A phenylalanine on a helix of this Bacillales phage protein sits in the middle of the binding site, with aliphatic side chains to one side of it and acidic and aromatic ones to the other. The starting design, a 94-residue minibinder, laid its first two helices across this surface. All structures and outcomes here were computed rather than measured, with each effect on binding judged from a predicted complex.

Target sequence: MLTKFTEFDVAFAKQALRIEQDWTEDDIELAFFIEAARDFIRTHSQRTDAELDERPMASALVVKMVSDLYYGRSATGKVGFDVIFDNYLKLLRTFNI

Starting binder: SLSALRHLFLQIMYILMPNDVPDEAFDKAYKIAMRILKKYVANGMSEDLEDVGEEIMEEFEELLEEFYGDDEEKAENIMEEIEEAVEEFLEANQ

The predicted pose of the binder on its target:
């Protein structure tokens, strides 16, 4: 069972990405990516937090966005928000988020 | 607060995104944000927010001069949006 959209935190992100909980070196970056993902989903779904908490696919999209931001950053040293967000606009519609 | 500062940097990144900022500038903006956030946490989140806000404005002014030095009007317009976001952050968190 996925954590609710509003309850999504760094500890859950680490679990989903298979990062050790005692590896705190990336906590600040993970928190930033979680907030970016949530803000994107709120803005483009036009749903309230309560509505998003009832949609498991919203939390699944947060996981996917954080994973893409985290590993994309590590692989290239760049943050490609613009490219990633276009793909996620399509997913929001496909999954009726 | 840490969450407010994090949100401010998100706002700044959104200000940069539609202005055709080069990839290198966007990467530097992210690194500035992470450096200031990490310092704020390392200092026990006790820094004077006016000093944090001044640091943010100085760092981003230098970044915009580096990447928009030949388009001063565009750089000034972007910087004005950043300054407004910082002022709102300071008003909400003091």
């Amino acid at each position: 069972m996925l954590t609710k959209f509003t309850e999504f935190d760094v500890a859950f992100a680490k679990q989903a990405l298979r990062i050790e909980q005692d590896w705190t070196e990336d906590d600040i970056e993970l928190a930033f990516f979680i907030e970016a993902a949530r803000d994107f989903i709120r803005t483009h779904s036009q749903r309230t937090d309560a509505e998003l908490d009832e949609r498991p696919m919203a939390s699944a999209l947060v996981v996917k966005m954080v994973s893409d931001l985290y590993y994309g950053r590590s692989a290239t040293g760049k943050v490609g928000f613009d490219v990633i967000f276009d793909n996620y606009l399509k997913l929001l519609r496909t999954f009726n988020i | 607060s840490l969450s407010a500062l994090r949100h401010l940097f998100l706002q700044i990144m959104y200000i940069l995104m539609p202005n055709d900022v080069p990839d290198e500038a966007f990467d530097k903006a992210y690194k500035i944000a992470m450096r200031i956030l990490k310092k704020y946490v390392a200092n026990g989140m006790s820094e004077d927010l006016e000093d944090v806000g001044e640091e943010i404005m100085e760092e981003f002014e230098e970044l915009l001069e580096e990447f928009y030095g030949d388009d001063e009007e565009k750089a000034e317009n972007i910087m004005e949006e950043i300054e407004e976001a910082v002022e709102e952050f300071l008003e909400a968190n003091q």

That phenylalanine was the target's F32, approached by the binder's R6 and L10 from helix 1 and by Y30 and M34 from helix 2. Each candidate was made from the template, the best design up to that point, and compared with it.

The first candidate was D23->E, in helix 2, where the aspartate only grazed the target's K78. With E23 installed, the binder was predicted to be about equivalent, and the template stayed. The glutamate grazed K78 too, so the extra methylene apparently bought nothing.

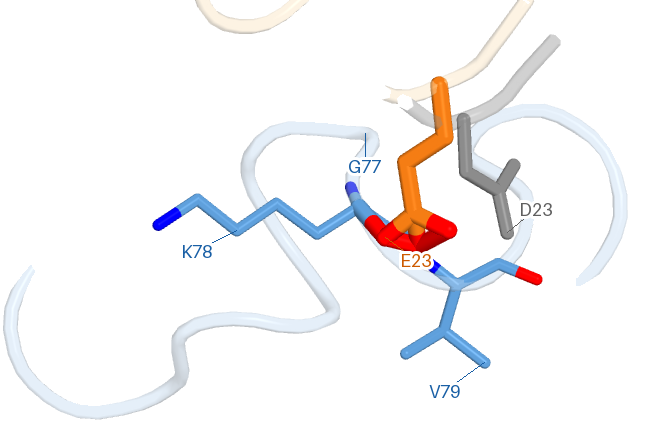
D23->E beside the target's G77, K78 and V79, with the old side chain in gray, the new one in orange and target residues in blue. Dashes in these pictures mark polar contacts in a single prediction; the text goes by what most predictions agree on, which may be fewer bonds.

V41->W replaced a small helix 2 residue that rested against the target's I28. The variant's predicted binding fell short of the template's. No reliable pose emerged, but an indole may simply be too large for a spot that valine filled.

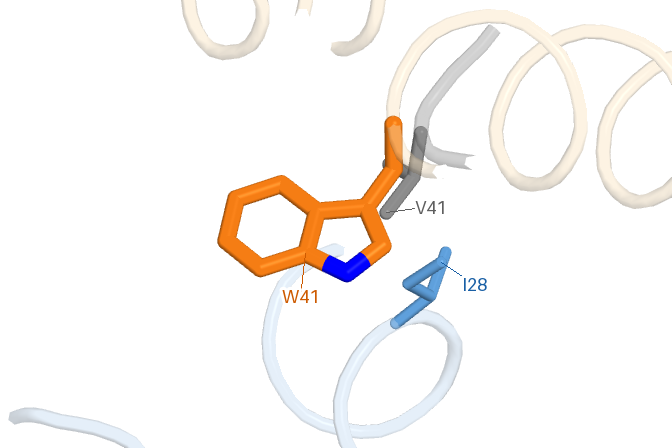
V41->W with the target's I28.

L10->H changed a helix 1 leucine that lay against the target's F32, E35 and A36. Predicted affinity turned out far lower, and the binder could not be placed with confidence. A polar, rigid imidazole is probably a poor substitute for aliphatic carbon against a phenyl ring and an alanine.

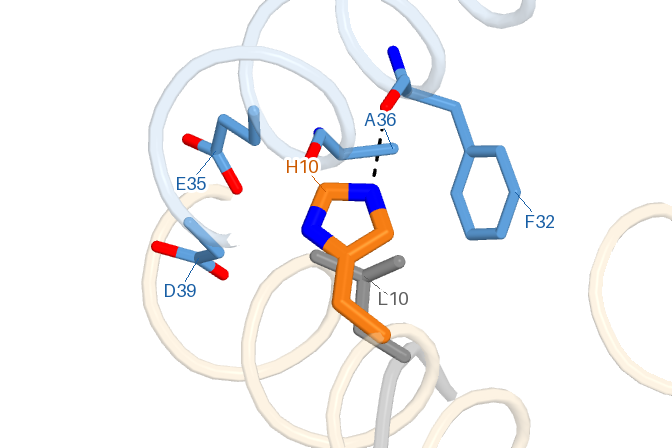
L10->H with the target's F32, E35, A36 and D39.

Y30->L removed a helix 2 ring that reached the target's F32, F33, R73 and V79. The prediction: a much worse binder, with no dependable pose. Leucine kept the hydrophobic character, which suggests that this position also needs the length and flat face of tyrosine, or perhaps its hydroxyl.

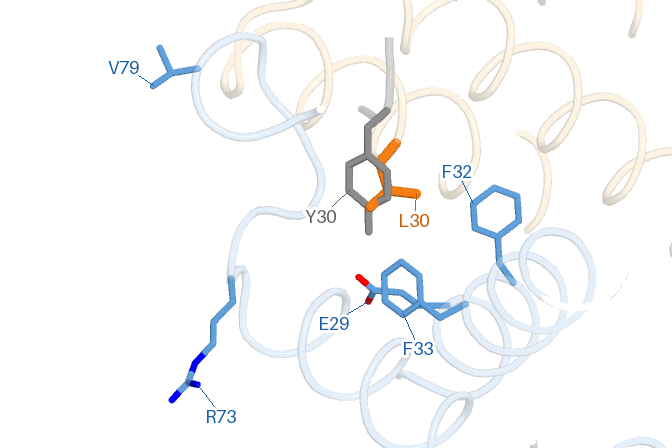
Y30->L with the target's E29, F32, F33, R73 and V79.

L10->V shortened the leucine that met the target's F32, E35 and A36. Carrying it, the binder was improved in predicted binding, and it became the template. Valine kept those partners and added D39. The binder's H7 gained a hydrogen bond to D39, while its Y14 left D39 and F85 and bonded to the backbone of A36, and its D27 lost its packing against K78. I would infer that a compact, still nonpolar side chain let helix 1 settle more comfortably against the target.

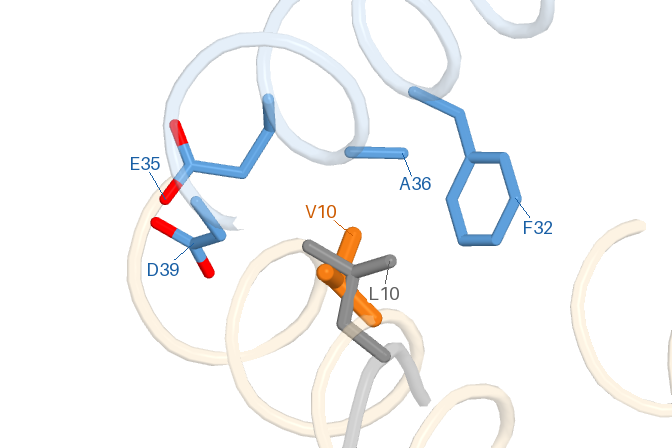
L10->V with the target's F32, E35, A36 and D39.

M34->W altered the helix 2 methionine lying over the target's E29 and F32. In the modelled complex, the variant bound far less favorably than the template and had no trustworthy pose. Methionine can bend to fit beside a ring, whereas tryptophan likely demanded room that was not there.

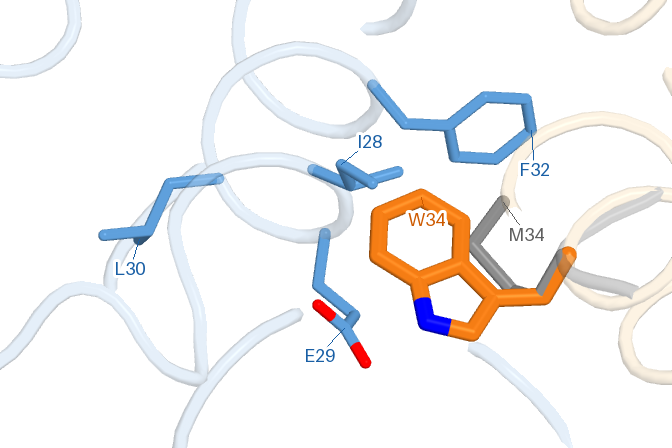
M34->W, overlaid on the earlier design's pose, with the target's I28, E29, L30 and F32.

Y14->H changed the helix 1 tyrosine that now bonded to the target's A36 backbone and leaned on F40. With H14 installed, the binder was predicted to be roughly equivalent, so the tyrosine stayed. Histidine only brushed D39, and the bond from the binder's H7 to D39 disappeared. Since these losses cost so little, the tyrosine's contacts were probably not contributing much.

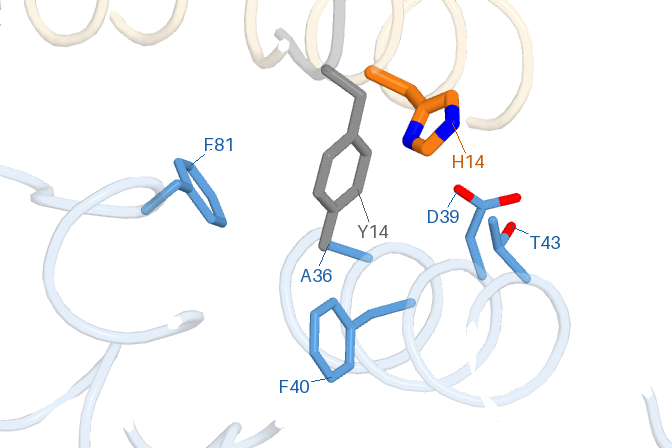
Y14->H with the target's A36, D39, F40, T43 and F81.

L37->R put a charge in place of a helix 2 leucine that sat against the target's I28. The variant's computed binding was far below the template's, and its placement was uncertain. Arginine presumably spoiled a close hydrophobic fit, since an isoleucine offers nothing to a guanidinium group.

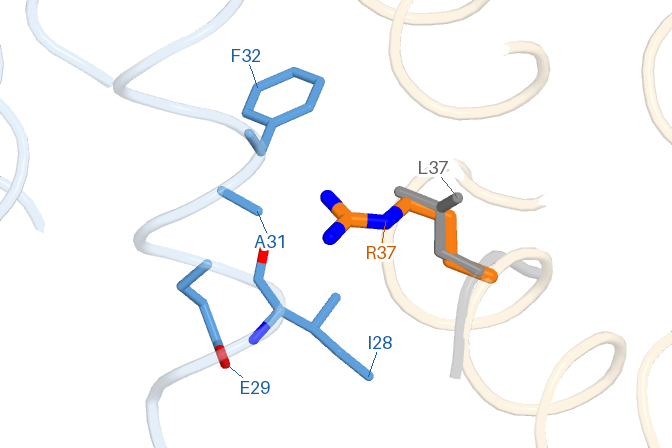
L37->R, overlaid on the earlier design's pose, with the target's I28, E29, A31 and F32.

R6->K exchanged one base for another in helix 1, where arginine lay along the target's A31, F32 and E35. Predicted affinity came out far lower, with no convincing pose. Charge alone was evidently insufficient, and arginine's longer reach and flat guanidinium may be what suit this surface.

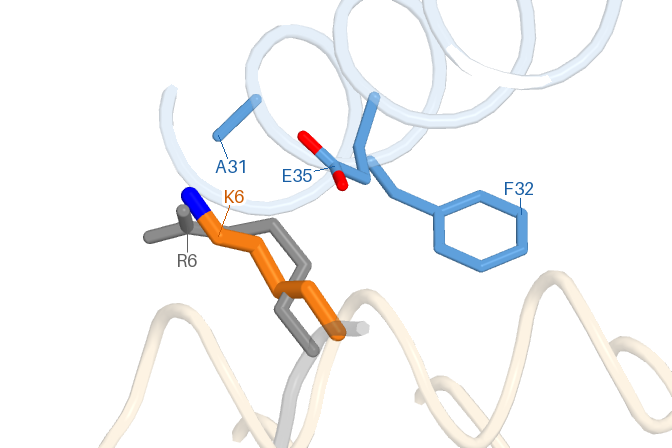
R6->K with the target's A31, F32 and E35.

D23->S and K38->P came together in helix 2. In the current template, D23 made a salt bridge with the target's K78 but also lay near the like-charged D82, while K38 touched I28 and paired with E29. The prediction for the pair: a much worse binder, without a reliable pose. Proline is the natural suspect, since it removes the charge and disrupts helical hydrogen bonding, but this candidate could not separate the two mutations.

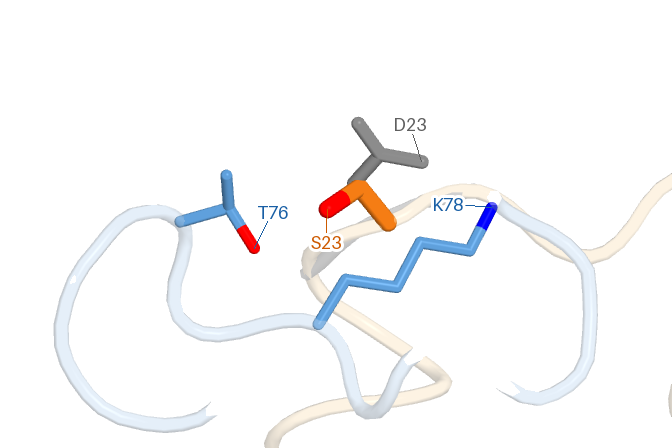
D23->S from the double mutant, overlaid on the earlier design's pose, with the target's T76 and K78.

Y30->E put an acid in place of the ring covering the target's F32, F33 and V79. Carrying it, the binder was severely impaired in predicted binding and could not be docked with confidence. A carboxylate is costly to bury among nonpolar residues, and, taken with leucine, the result pointed to a need for the aromatic ring.

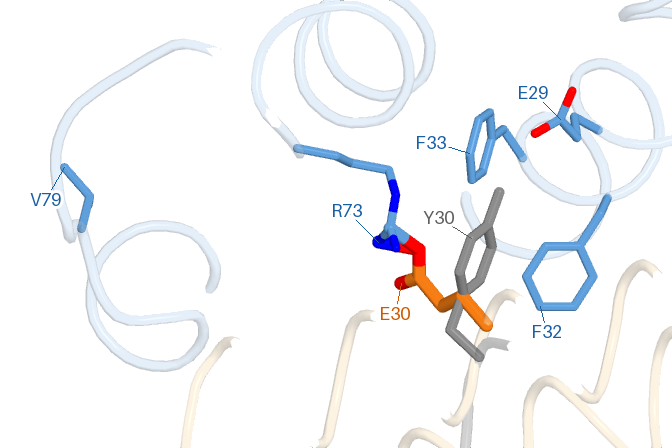
Y30->E with the target's E29, F32, F33, R73 and V79.

R6->Y and F26->K changed the arginine along the target's A31, F32 and E35 and a helix 2 phenylalanine that touched F81. In the modelled complex, this variant bound less favorably than the template. Y6 kept the arginine's partners, K26 traded F81 for a salt bridge with D82, and a hydrogen bond from the binder's H7 to E35 was lost. The new salt bridge was not enough to carry the pair, though the loss cannot be assigned to either mutation.

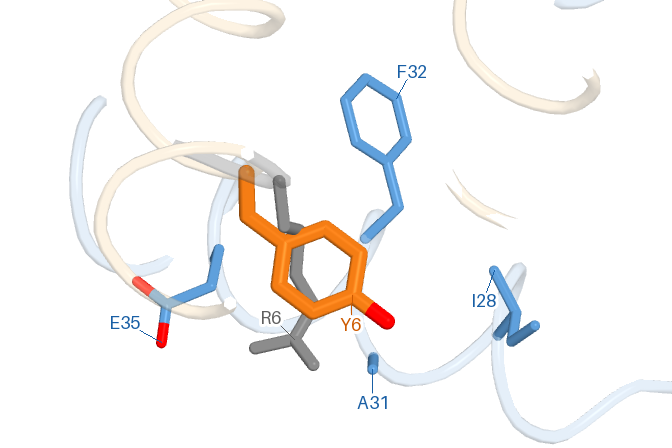
R6->Y from the double mutant, with the target's I28, A31, F32 and E35.

L37->I swapped the leucine against the target's I28 for its isomer. With I37 installed, the binder was predicted to be inferior. Isoleucine still met I28, so the contacts do not explain the drop. Branching closer to the backbone may have suited the helix or the local fit less well.

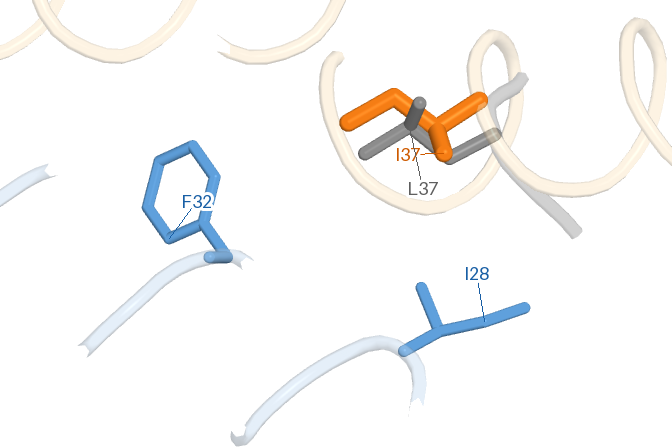
L37->I with the target's I28 and F32.

K38->D reversed the charge of the lysine that lay on the target's I28 and paired with E29. The variant's predicted binding was far behind the template's, with no credible pose. Aspartate would face E29 with a like charge and is too short to cover I28 as lysine did, so both roles were probably lost.

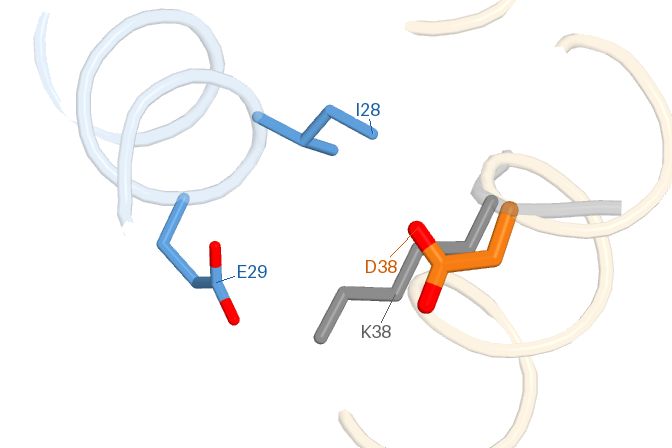
K38->D, overlaid on the earlier design's pose, with the target's I28 and E29.

D23->S and F26->Q changed the aspartate between the target's K78 and D82 and the phenylalanine against F81. Predicted affinity turned out higher, and the double mutant became the template. S23 only skimmed K78 and G80, while Q26 lay against G80 and D82 and hydrogen bonded to the backbone of F81 and D82 and to the D82 side chain. The binder's Y14 also regained F85, and its Y30 picked up R73 and F81. An amide can both donate and accept hydrogen bonds, which suits exposed backbone, and serine may have relieved repulsion from D82. Neither was tested alone, so the credit belongs to the pair. Serine's presence here did strengthen the case against proline in the earlier double mutant.

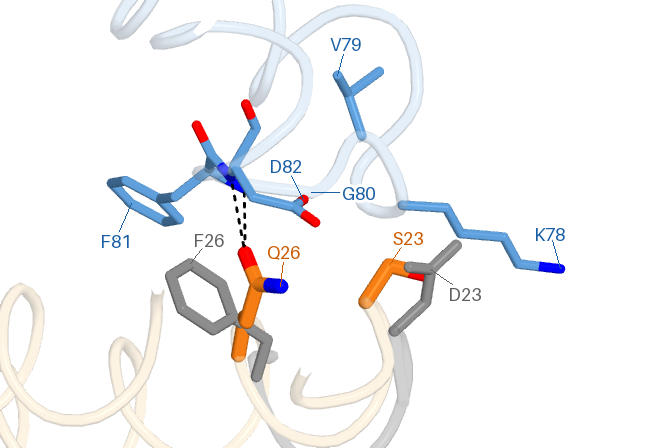
F26->Q and D23->S with the target's K78, V79, G80, F81 and D82.

V10->A trimmed the valine that contacted the target's F32, E35, A36 and D39. The prediction: a far worse binder, whose pose was unresolved. Alanine probably left a gap. Across the residues tried here, the position seemed to want a nonpolar side chain of intermediate size.

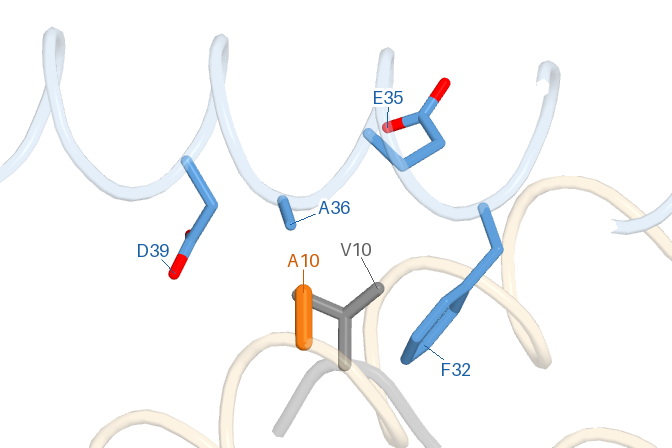
V10->A with the target's F32, E35, A36 and D39.

F9->Y added a hydroxyl to a helix 1 ring that made only glancing contact with the target's F32. Carrying it, the binder was greatly impaired in predicted binding and had no well-defined pose. So slight a contact does not account for that. The hydroxyl may have been buried without a partner, or may have disturbed the binder's own packing.

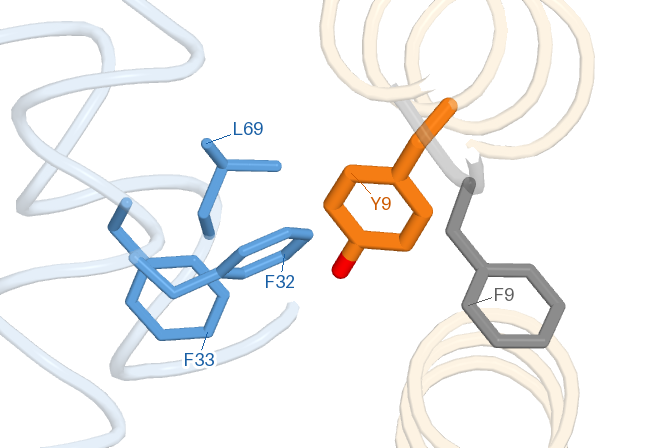
F9->Y with the target's F32, F33 and L69.

Y14->R replaced the tyrosine that, in this template, bonded to the backbone of the target's A36 and F40 and rested on F40 and F85. In the modelled complex, the variant bound more favorably, and it took over as the template. Arginine formed a salt bridge with D39 and a hydrogen bond to T43. A long cation seems to suit this acidic, polar edge better than either ring did, as histidine had hardly reached D39.

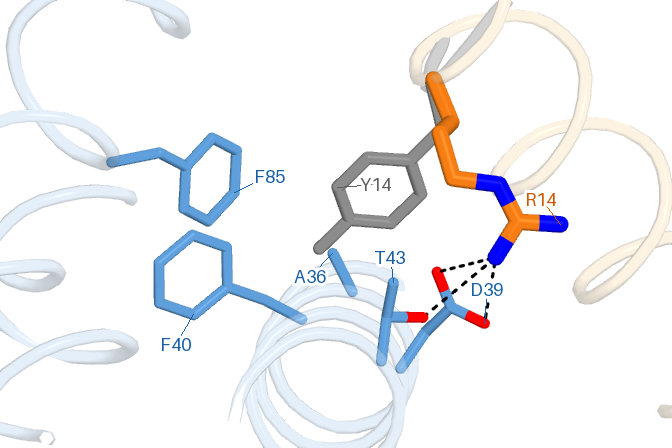
Y14->R with the target's A36, D39, F40, T43 and F85.

R6->K and M17->I were combined in helix 1, where the arginine met the target's A31, F32 and E35 and the methionine met F81, D82 and F85. With both installed, the binder was predicted to be much inferior. K6 held only A31, whereas I17 kept all of the methionine's partners. Lysine had already done badly alone on an earlier template, so it was the likelier cause, and isoleucine's own effect remained unknown.

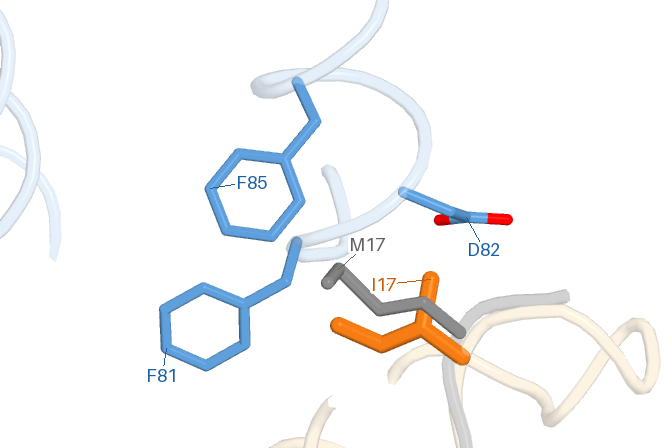
M17->I from the double mutant, with the target's F81, D82 and F85.

The best design overall therefore carried L10->V, Y14->R, D23->S and F26->Q. Its modelled interface was confident, and its predicted binding was far better than that of the starting design.

Final binder: SLSALRHLFVQIMRILMPNDVPSEAQDKAYKIAMRILKKYVANGMSEDLEDVGEEIMEEFEELLEEFYGDDEEKAENIMEEIEEAVEEFLEANQ

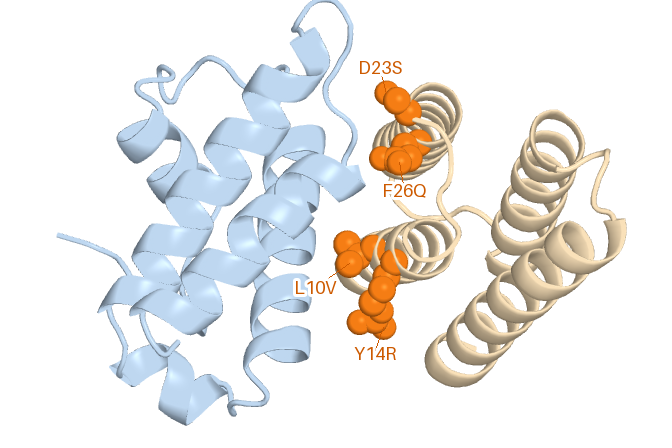
The final complex, with the target in pale blue, the binder in pale orange and the side chains that differ from the start as orange spheres.

For this target, the predictions favored a closely fitted cover for F32, made of the binder's arginine at 6, valine at 10, tyrosine at 30 and flexible methionine at 34. Over the target's I28 they favored leucine at 37 and a small valine at 41, with lysine at 38 also pairing with E29. The binder's M13 and M17 covered the target's F81, and M17 reached F85, though neither was tested alone. At the polar margins, the models preferred arginine at 14 for the target's D39 and T43, and glutamine at 26, together with serine at 23, for the stretch around D82.

The predictions argued against tryptophan at 34 or 41, charge at 30 or 37, an acid or probably a proline at 38, and histidine or alanine at 10. They also warned against assuming that a conservative mutation is harmless near F32 and I28, where lysine for R6, tyrosine for F9 and isoleucine for L37 all weakened modelled binding.